The target is a STAS/SEC14 domain-containing protein from Arthrobacter, represented by this sequence: MAPDGHIVLVLPPGEVVTGTMAAAANDEVGRLAGIRKMPMLLVLTGVEAVTRSARTVFSSAQSLAAVAVLGMTPVDRVIANFLLGGTVQPCPTRYFSSEQEALGWLKRKSVA

The starting design is an 83-residue helical minibinder: GPSREEVEEIFPKLFFLASDSVELLRMTRRAFELLMAGDIERYRREAAVLLKDVAEHVAASDSPEKKRVYEENKDRFERLANQ

Backbone model:
Amino acid sequence: MAPDGHIVLVLPPGEVVTGTMAAAANDEVGRLAGIRKMPMLLVLTGVEAVTRSARTVFSSAQSLAAVAVLGMTPVDRVIANFLLGGTVQPCPTRYFSSEQEALGWLKRKSVA
Amino acid sequence: GPSREEVEEIFPKLFFLASDSVELLRMTRRAFELLMAGDIERYRREAAVLLKDVAEHVAASDSPEKKRVYEENKDRFERLANQ
């Protein structure tokens, strides 16, 4: 595990994230976390779009203590708002446009 | 023109309505990018096609949630498209 004890999930820039892709990503996250509830940095910078099925799969993830969603552009924020806006999130979840702020926030959530 | 707050409030709803269709998602993203770039002539044309396609998609859907979101926001969508 990385020295910071968080998971990094990078969504493929330029692509539409499907439910199949989200399920594969969630499987890998579960493998990395094992039985722990882990903080995660979710990088959606440059992603073309996210489908409803992908949102459903991500919202069902169970091994996460907190999620920082990282984007850069205005469209990244809008896509993140869609991704996060459909359900109550199972853990503290927040959007950032700065990697340093995202990682700092995750560190605070991992201590608590 | 519309405020950044209005755009950032309404476009996630369009992404939701488009969320079962890769093609509608790409059209929604392109319309958003044209609007943010200030390419209003191209935006108007692309937004008109997008709203027609979204309306048809919602009409064909059995989802009460999609129909509700569309009906609640259709006037806002139209105003946004007519920039």
């Amino acid at each position: 595990m990385a020295p910071d004890g968080h998971i990094v999930l990078v969504l493929p820039p330029g692509e539409v994230v499907t439910g199949t892709m989200a399920a594969a990503a969630n499987d890998e996250v579960g493998r990395l976390a094992g039985i722990r509830k882990m903080p995660m940095l979710l990088v959606l910078t440059g992603v073309e779009a996210v489908t409803r099925s992908a949102r459903t799969v991500f919202s069902s993830a169970q091994s996460l203590a907190a999620v920082a969603v990282l984007g850069m552009t205005p469209v990244d924020r809008v896509i993140a708002n869609f991704l996060l806006g459909g359900t109550v999130q199972p853990c503290p979840t927040r959007y950032f446009s700065s990697e340093q702020e995202a990682l700092g926030w995750l560190k605070r959530k991992s201590v608590a | 023109g519309p405020s950044r707050e209005e755009v950032e409030e309404i476009f996630p709803k369009l992404f939701f309505l488009a969320s079962d269709s890769v093609e509608l998602l790409r059209m929604t993203r392109r319309a958003f990018e044209l609007l943010m770039a200030g390419d209003i002539e191209r935006y108007r044309r692309e937004a008109a096609v997008l709203l027609k396609d979204v309306a048809e998609h919602v009409a064909a859907s059995d989802s009460p949630e999609k129909k509700r979101v569309y009906e609640e926001n259709k006037d806002r969508f139209e105003r946004l498209a007519n920039q």

The site on the target combines a largely nonpolar helical surface (Pro74, Val75, Val78, Ile79 and Phe82) with loops bearing Val16 and Val47 to Thr51, followed by Arg52. The binder meets it with its first two helices. No binding measurements were made; all structures and outcomes here are computed predictions. Each candidate introduces binder mutations into the baseline, the best design up to that point.

Candidate 1 mutates phenylalanine 11 to methionine, phenylalanine 16 to tyrosine and aspartate 20 to glutamate. Predicted affinity for this variant goes down sharply. In the baseline, binder Phe11 only grazes target Val78, Phe16 rests against target Phe82, and Asp20 forms a salt bridge with target Arg52. An added hydroxyl or a longer acid could disturb the latter two contacts, but the variant cannot be placed reliably on the target and the mutations cannot be separated.

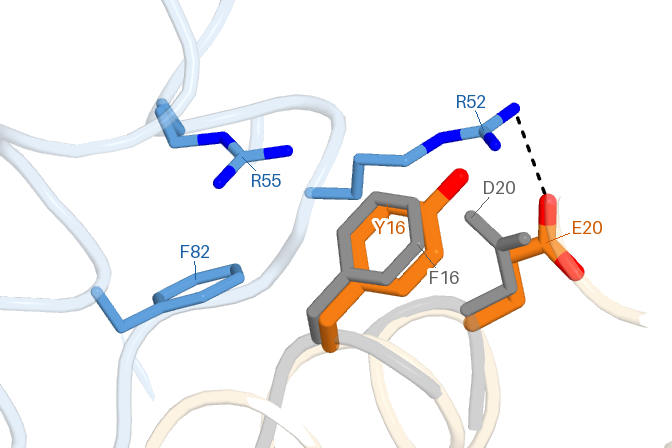
Binder phenylalanine 16 to tyrosine and aspartate 20 to glutamate, with old side chains in gray, new ones in orange, and target Arg52, Arg55 and Phe82 in blue. Only one of the repeated predictions is pictured each time, with dashes for its possible hydrogen bonds; the text follows the consensus of the predictions, so the two can differ.

Candidate 2 mutates glutamate 8 to aspartate, valine 22 to arginine and arginine 26 to histidine. Due to these mutations, the modelled interaction is severely undermined. Binder Glu8 and Val22 originally touch target Val78 and Val16, respectively, while Arg26 pairs with target Glu48. No dependable complex emerges. Placing a charge against a valine and giving up a salt bridge are both plausible costs.

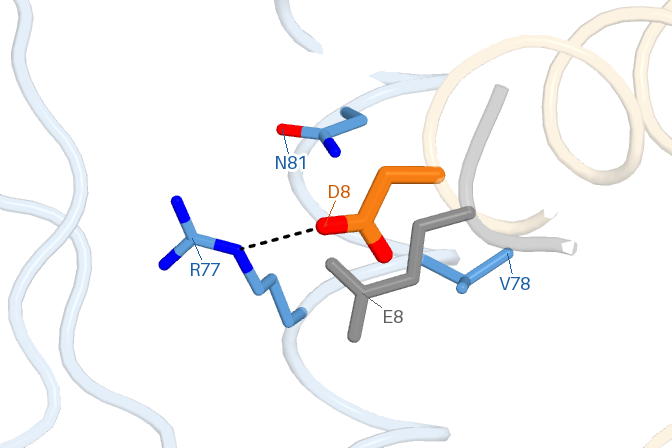
Binder glutamate 8 to aspartate, beside target Arg77, Val78 and Asn81.

Candidate 3 mutates arginine 26 to methionine. The change is expected to leave the binder far less able to bind the target. Binder Arg26 both lies against target Glu48 and complements its charge, whereas the variant has no well-defined bound position. Methionine is long and flexible but neutral, suggesting that reach alone is insufficient here.

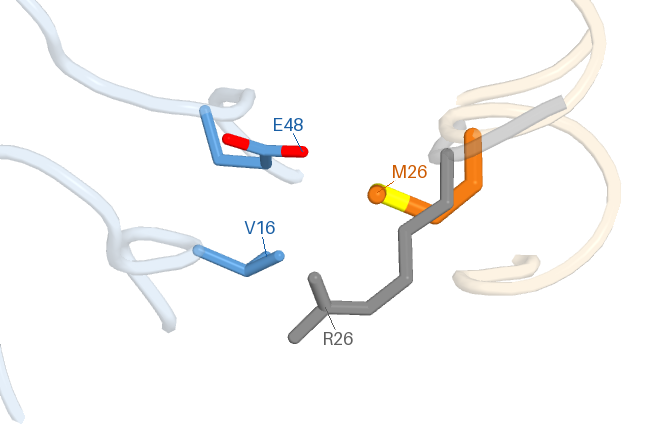
Binder arginine 26 to methionine, with target Val16 and Glu48.

Candidate 4 mutates phenylalanine 15 to methionine, phenylalanine 16 to tyrosine and phenylalanine 32 to tyrosine. Predicted affinity falls steeply. The original rings cover the target's nonpolar surface: Phe15 meets target Val78, Ile79 and Phe82, Phe16 meets target Phe82, and Phe32 meets target Pro74, Val75 and Val78. Removing one ring and adding hydroxyls to the others may spoil this match, although the new contacts are too uncertain to interpret.

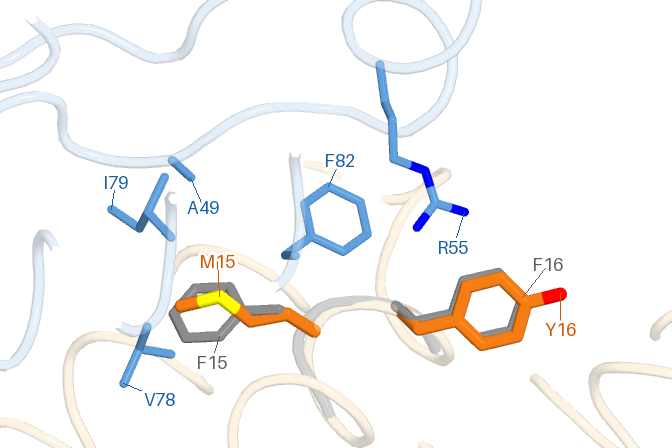
Binder phenylalanine 15 to methionine and phenylalanine 16 to tyrosine, near target Val78, Ile79 and Phe82.

Candidate 5 mutates isoleucine 40 to leucine and valine 54 to leucine. With this pair, the computed interaction is reinforced, and both mutations enter the baseline. The positions lie in the binder's third helix and make no persistent contact with the target before or after. Contacts therefore do not explain the gain; leucine's greater preference for helices is one possible indirect cause.

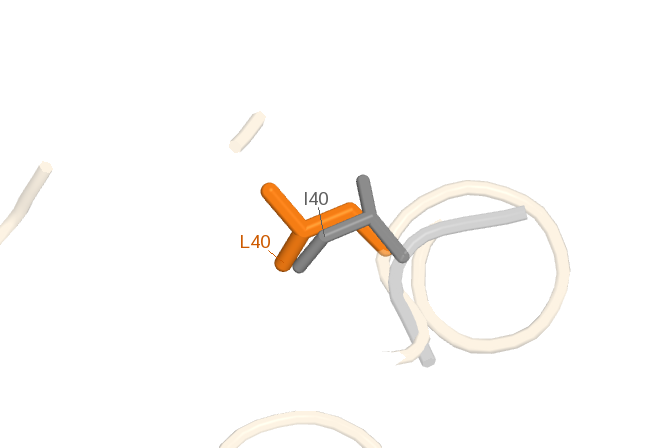
Binder isoleucine 40 to leucine, with no target residue near enough to be drawn.

Candidate 6 mutates arginine 29 to histidine. The variant is predicted to be much less able to bind. From the second helix, binder Arg29 hydrogen bonds to the backbone of target Val47 and Glu48, forms a salt bridge with that glutamate and leans on target Val75. The shorter, mostly neutral histidine probably cannot do all of this, and no credible binding arrangement is found.

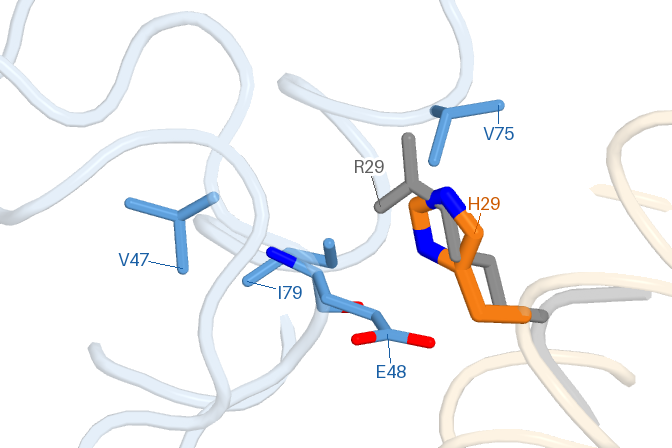
Binder arginine 29 to histidine, among target Val47, Glu48, Val75 and Ile79.

Candidate 7 mutates glutamate 8 to aspartate, proline 12 to tyrosine and serine 19 to asparagine. Predicted affinity for this variant goes down. Binder Tyr12 keeps proline's contacts with target Asn81 and Phe82 but loses target Val78, which Asp8 now engages more fully than Glu8 did. Binder Asn19 preserves the backbone hydrogen bond to target Arg52. Elsewhere, binder Arg4 and Met36 reach target Pro74, but Phe15 leaves target Phe82 and Asp20 loses its salt bridge to target Arg52. These losses may outweigh the gains.

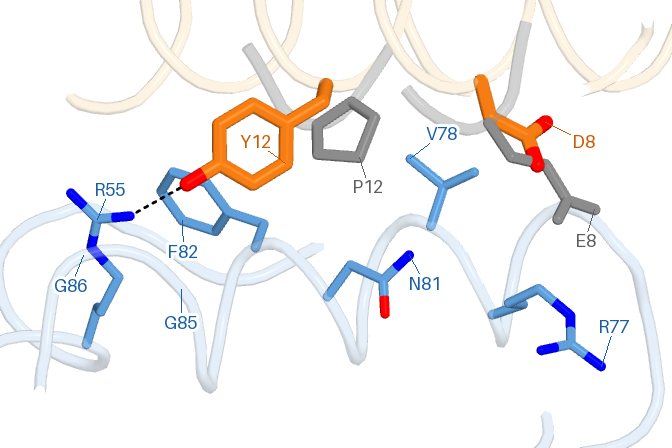
Binder proline 12 to tyrosine and glutamate 8 to aspartate, near target Arg77, Val78, Asn81 and Phe82.

Candidate 8 mutates phenylalanine 15 to glutamine. Due to this mutation, the predicted interaction is greatly weakened. A polar amide replaces the ring that sits against target Val78, Ile79 and Phe82, and the binder's placement becomes uncertain. Those side chains offer no hydrogen bonding partners to an amide, so the position appears to need hydrophobic bulk.

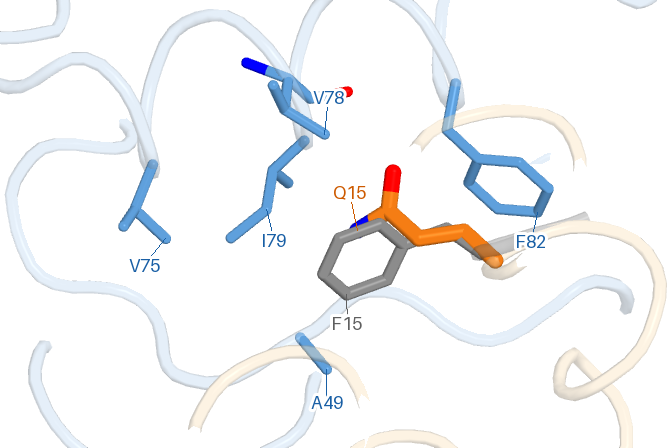
Binder phenylalanine 15 to glutamine, facing target Val78, Ile79 and Phe82.

Candidate 9 mutates phenylalanine 11 to tyrosine, leucine 25 to histidine and arginine 29 to tryptophan. Together they are expected to leave the binder far less able to bind. Binder Phe11 is peripheral in the baseline, but Leu25 lies against target Ala49 and Thr51, and Arg29 bonds to the same loop. Bulky rings at these two positions may fit the loop poorly, though there is no trustworthy complex to confirm it.

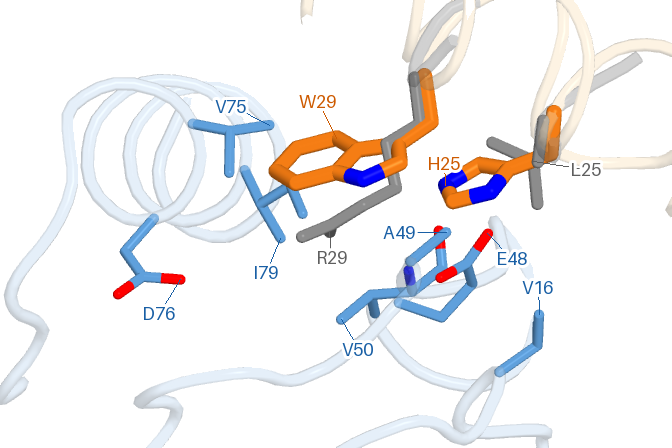
Binder arginine 29 to tryptophan and leucine 25 to histidine, superimposed on the baseline pose near target Glu48, Ala49, Val50 and Val75.

Candidate 10 mutates arginine 26 to isoleucine. Predicted affinity drops sharply. In this baseline, binder Arg26 touches target Glu48 without a salt bridge, yet its replacement still leaves the binding geometry unresolved. As with methionine, the likely drawback is a nonpolar side chain where a positive one complemented an acidic neighbour.

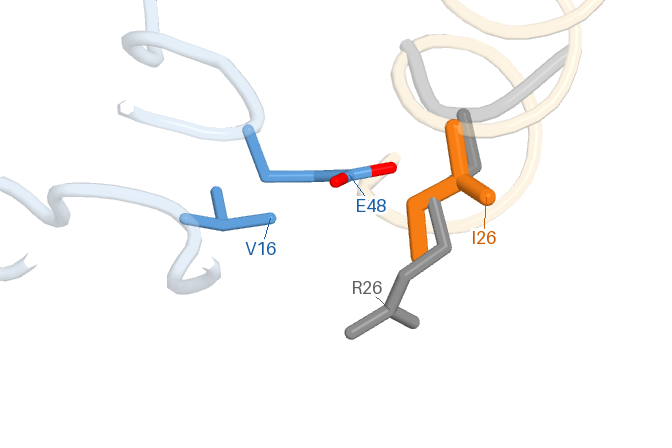
Binder arginine 26 to isoleucine, beside target Val16 and Glu48.

Candidate 11 mutates phenylalanine 32 to isoleucine. As a result, the modelled interaction is strongly undermined. Binder Ile32 retains target Val75 and Val78 but no longer reaches target Pro74. Binder Met36 takes up that proline, and Glu8 gains contact with target Arg77 and a backbone hydrogen bond with target Asn81. These additions apparently fail to compensate for what may be an awkward fit of isoleucine.

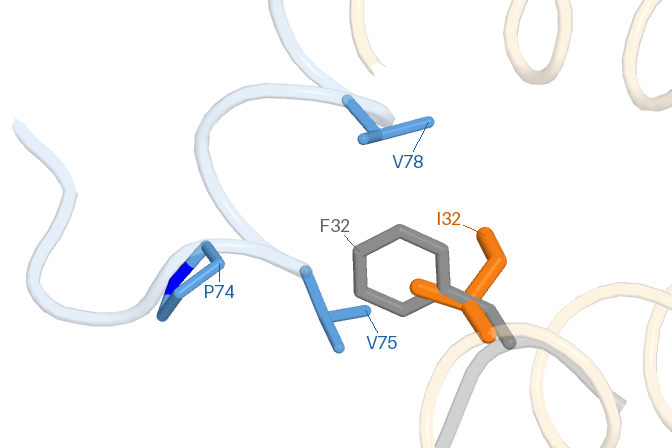
Binder phenylalanine 32 to isoleucine, against target Pro74, Val75 and Val78.

Candidate 12 mutates lysine 66 to phenylalanine. The change is predicted to leave the binder better able to bind the target, and it joins the baseline. Lys66, in the binder's fourth helix, has no lasting target contact, whereas Phe66 settles against target Arg52. An aromatic face can pair favourably with arginine, which lysine's positive charge would tend to repel, and this may account for the gain.

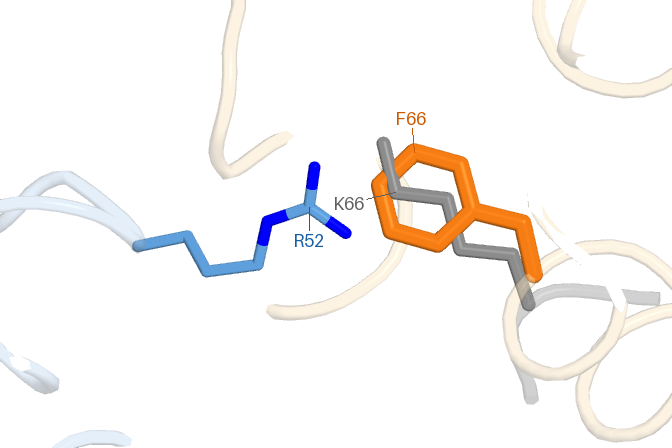
Binder lysine 66 to phenylalanine, with target Arg52.

Candidate 13 mutates phenylalanine 32 to leucine. Predicted affinity goes up, and Leu32 is carried forward. It touches target Val75 and Val78 and cedes target Pro74 to binder Met36, while binder Glu8 gains a backbone hydrogen bond with target Asn81. Isoleucine gave much the same contacts, so these do not explain the opposite outcomes. Leucine branches farther from the backbone and may suit the helix better, although the baselines also differ at position 66.

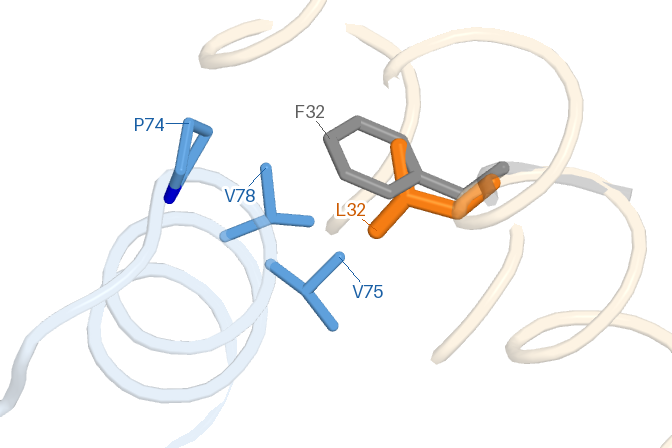
Binder phenylalanine 32 to leucine, against target Pro74, Val75 and Val78.

Candidate 14 mutates arginine 29 to histidine, tyrosine 43 to phenylalanine and glutamate 65 to phenylalanine. Due to this combination, the computed interaction is severely undermined. Binder His29 still touches target Glu48 and bonds to its backbone, but loses the salt bridge and the contacts with target Val47 and Val75. The decline comes despite binder Arg26 pairing with target Glu48, Phe15 reaching target Ala49 and Met36 reaching target Val75. Binder positions 43 and 65 make no sustained target contact in either form, so any effect of theirs is probably indirect.

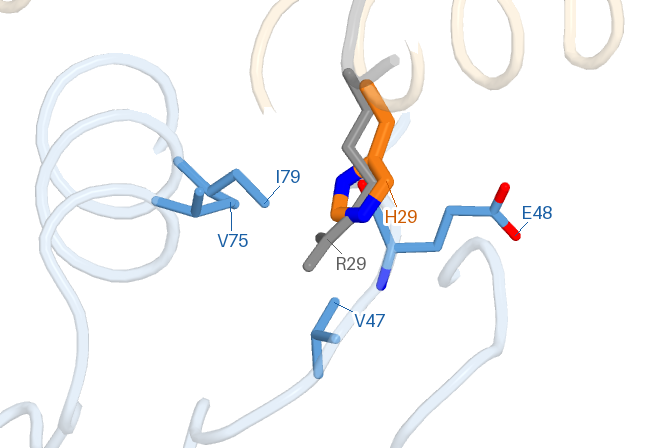
Binder arginine 29 to histidine, near target Val47, Glu48, Val75 and Ile79.

Candidate 15 mutates glutamate 8 to tyrosine, proline 12 to asparagine and arginine 26 to tyrosine. The variant is expected to be much less able to bind. In the baseline, binder Glu8 forms a salt bridge with target Arg77, Pro12 fits against target Val78, Asn81 and Phe82, and Arg26 touches target Val16. Removing both charges and making position 12 polar could each contribute, but the variant's interface is not reliably defined.

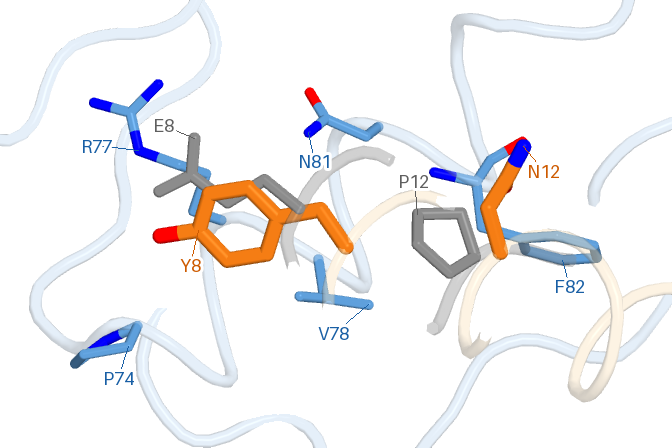
Binder glutamate 8 to tyrosine and proline 12 to asparagine, beside target Arg77, Val78, Asn81 and Phe82.

Candidate 16 mutates proline 12 to glutamine, leucine 25 to aspartate and arginine 29 to histidine. Predicted affinity goes down steeply, and no convincing complex remains. Binder position 12 again turns polar beside target Val78 and Phe82. Aspartate also replaces the leucine that covered target Ala49 and Thr51, and may repel target Glu48 just as the balancing charge of binder Arg29 is removed.

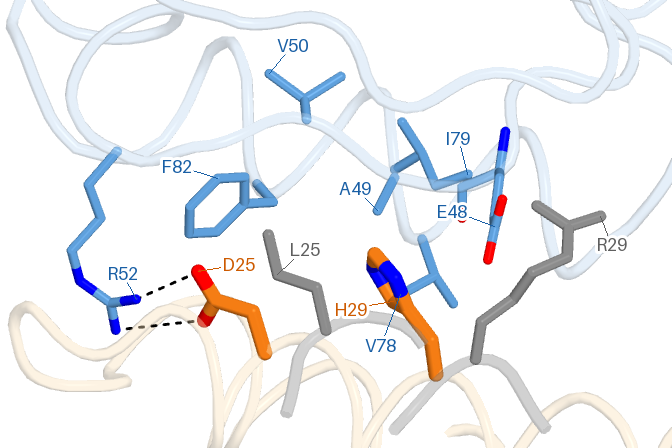
Binder arginine 29 to histidine and leucine 25 to aspartate, near target Glu48, Ala49, Val50 and Arg52.

Candidate 17 mutates arginine 29 to histidine alone, now alongside binder Leu32 and Phe66. With this mutation, the modelled interaction is weakened. Binder His29 keeps its packing and backbone hydrogen bond with target Glu48 but releases target Val47 and Val75, and binder Glu8 loses its bond with target Asn81. Binder Arg26 takes over the salt bridge to target Glu48, which may help make the penalty milder than in candidate 6.

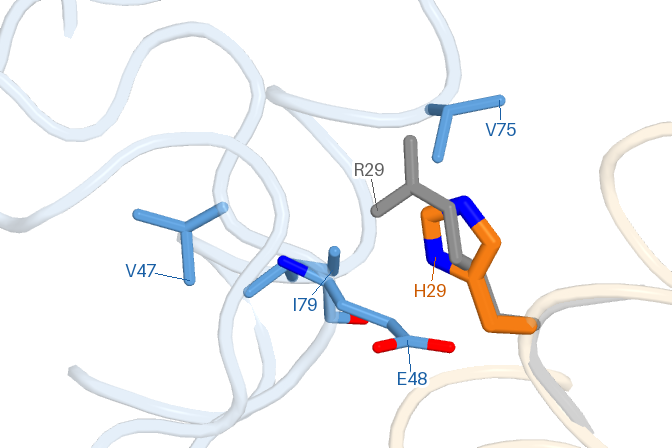
Binder arginine 29 to histidine, with target Val47, Glu48, Val75 and Ile79.

Candidate 18 mutates proline 12 to valine, arginine 29 to histidine and leucine 32 to phenylalanine. The combination is predicted to leave the binder better able to bind, and all three mutations enter the baseline. Binder Val12 keeps proline's partners, and Phe32 recovers target Pro74 from binder Met36. Binder His29 bonds to the backbone of target Glu48 and this time retains target Val75, while Arg26 supplies the salt bridge. Binder Phe15 adds target Ala49, and Glu8 trades packing with target Arg77 and its bond with target Asn81 for contact with target Val78. Since histidine alone was unfavourable, its effect seems to depend on its neighbours, and no single mutation can be credited.

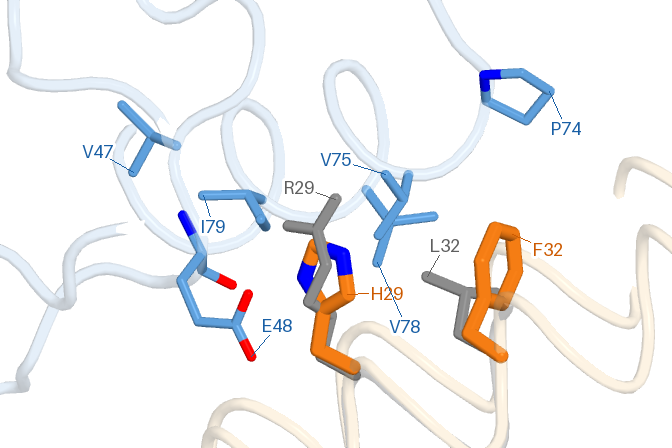
Binder arginine 29 to histidine and leucine 32 to phenylalanine, near target Glu48, Pro74, Val75 and Val78.

Candidate 19 mutates phenylalanine 66 to methionine. Predicted affinity stays about the same, and the baseline keeps Phe66. That ring now only brushes target Arg52, which methionine contacts more fully. Binder Phe16 also reaches this arginine, and Asp20 hydrogen bonds to the backbone of target Arg52 and Ser53, but binder Ser19 loses its packing against target Arg52 and Phe82. The changes appear to offset one another.

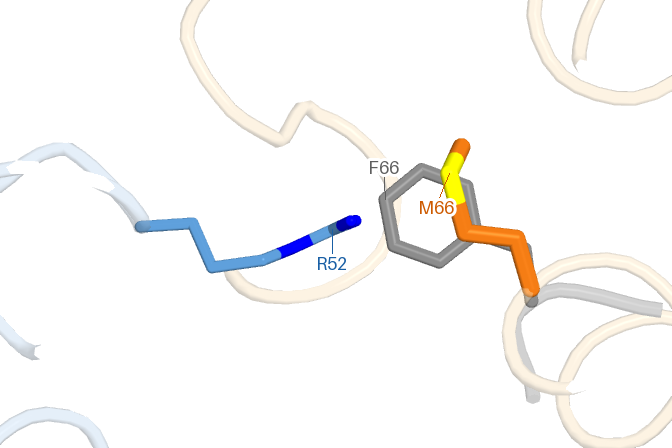
Binder phenylalanine 66 to methionine, with target Arg52.

The best design overall is candidate 18: GPSREEVEEIFVKLFFLASDSVELLRMTHRAFELLMAGDLERYRREAAVLLKDLAEHVAASDSPEFKRVYEENKDRFERLANQ

It differs from the start by proline 12 to valine, arginine 29 to histidine, isoleucine 40 to leucine, valine 54 to leucine and lysine 66 to phenylalanine. Its predicted binding is far better than that of the starting design, and its interface is modelled with confidence.

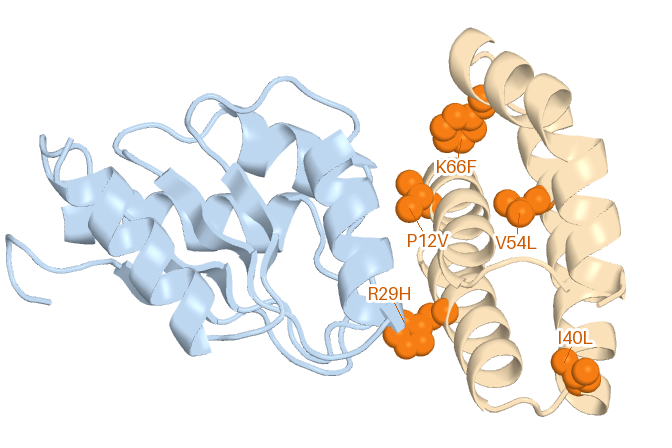
The final complex, with the target in pale blue, the binder in pale orange and side chains that differ from the start as orange spheres.

For this target, the predictions favour hydrophobic coverage of the surface running from target Pro74 to Phe82. Binder Phe15 is central to it, supported by Phe16 and a compact nonpolar residue at position 12. Binder position 32 takes phenylalanine or leucine, depending on context. At the target's loops, binder Val22 and Leu25 provide nonpolar contact, while Arg26 supplies positive charge near target Glu48. Binder position 29 hydrogen bonds to that glutamate's backbone, through arginine or through histidine, which is favoured only when accompanied by Val12 and Phe32. At the edges, binder Glu8 pairs with target Arg77, the Ser19 backbone bonds to target Arg52, and a large neutral residue at position 66 appears preferable to lysine. Leucines at binder positions 40 and 54 help as a pair from outside the interface.

The predictions argue most directly against a polar amide at binder position 15, nonpolar replacements for Arg26, isoleucine at position 32 and histidine introduced alone at position 29. Polar residues at binder positions 12 and 25 and tyrosine at position 16 also look best avoided, although that evidence comes only from combined mutations.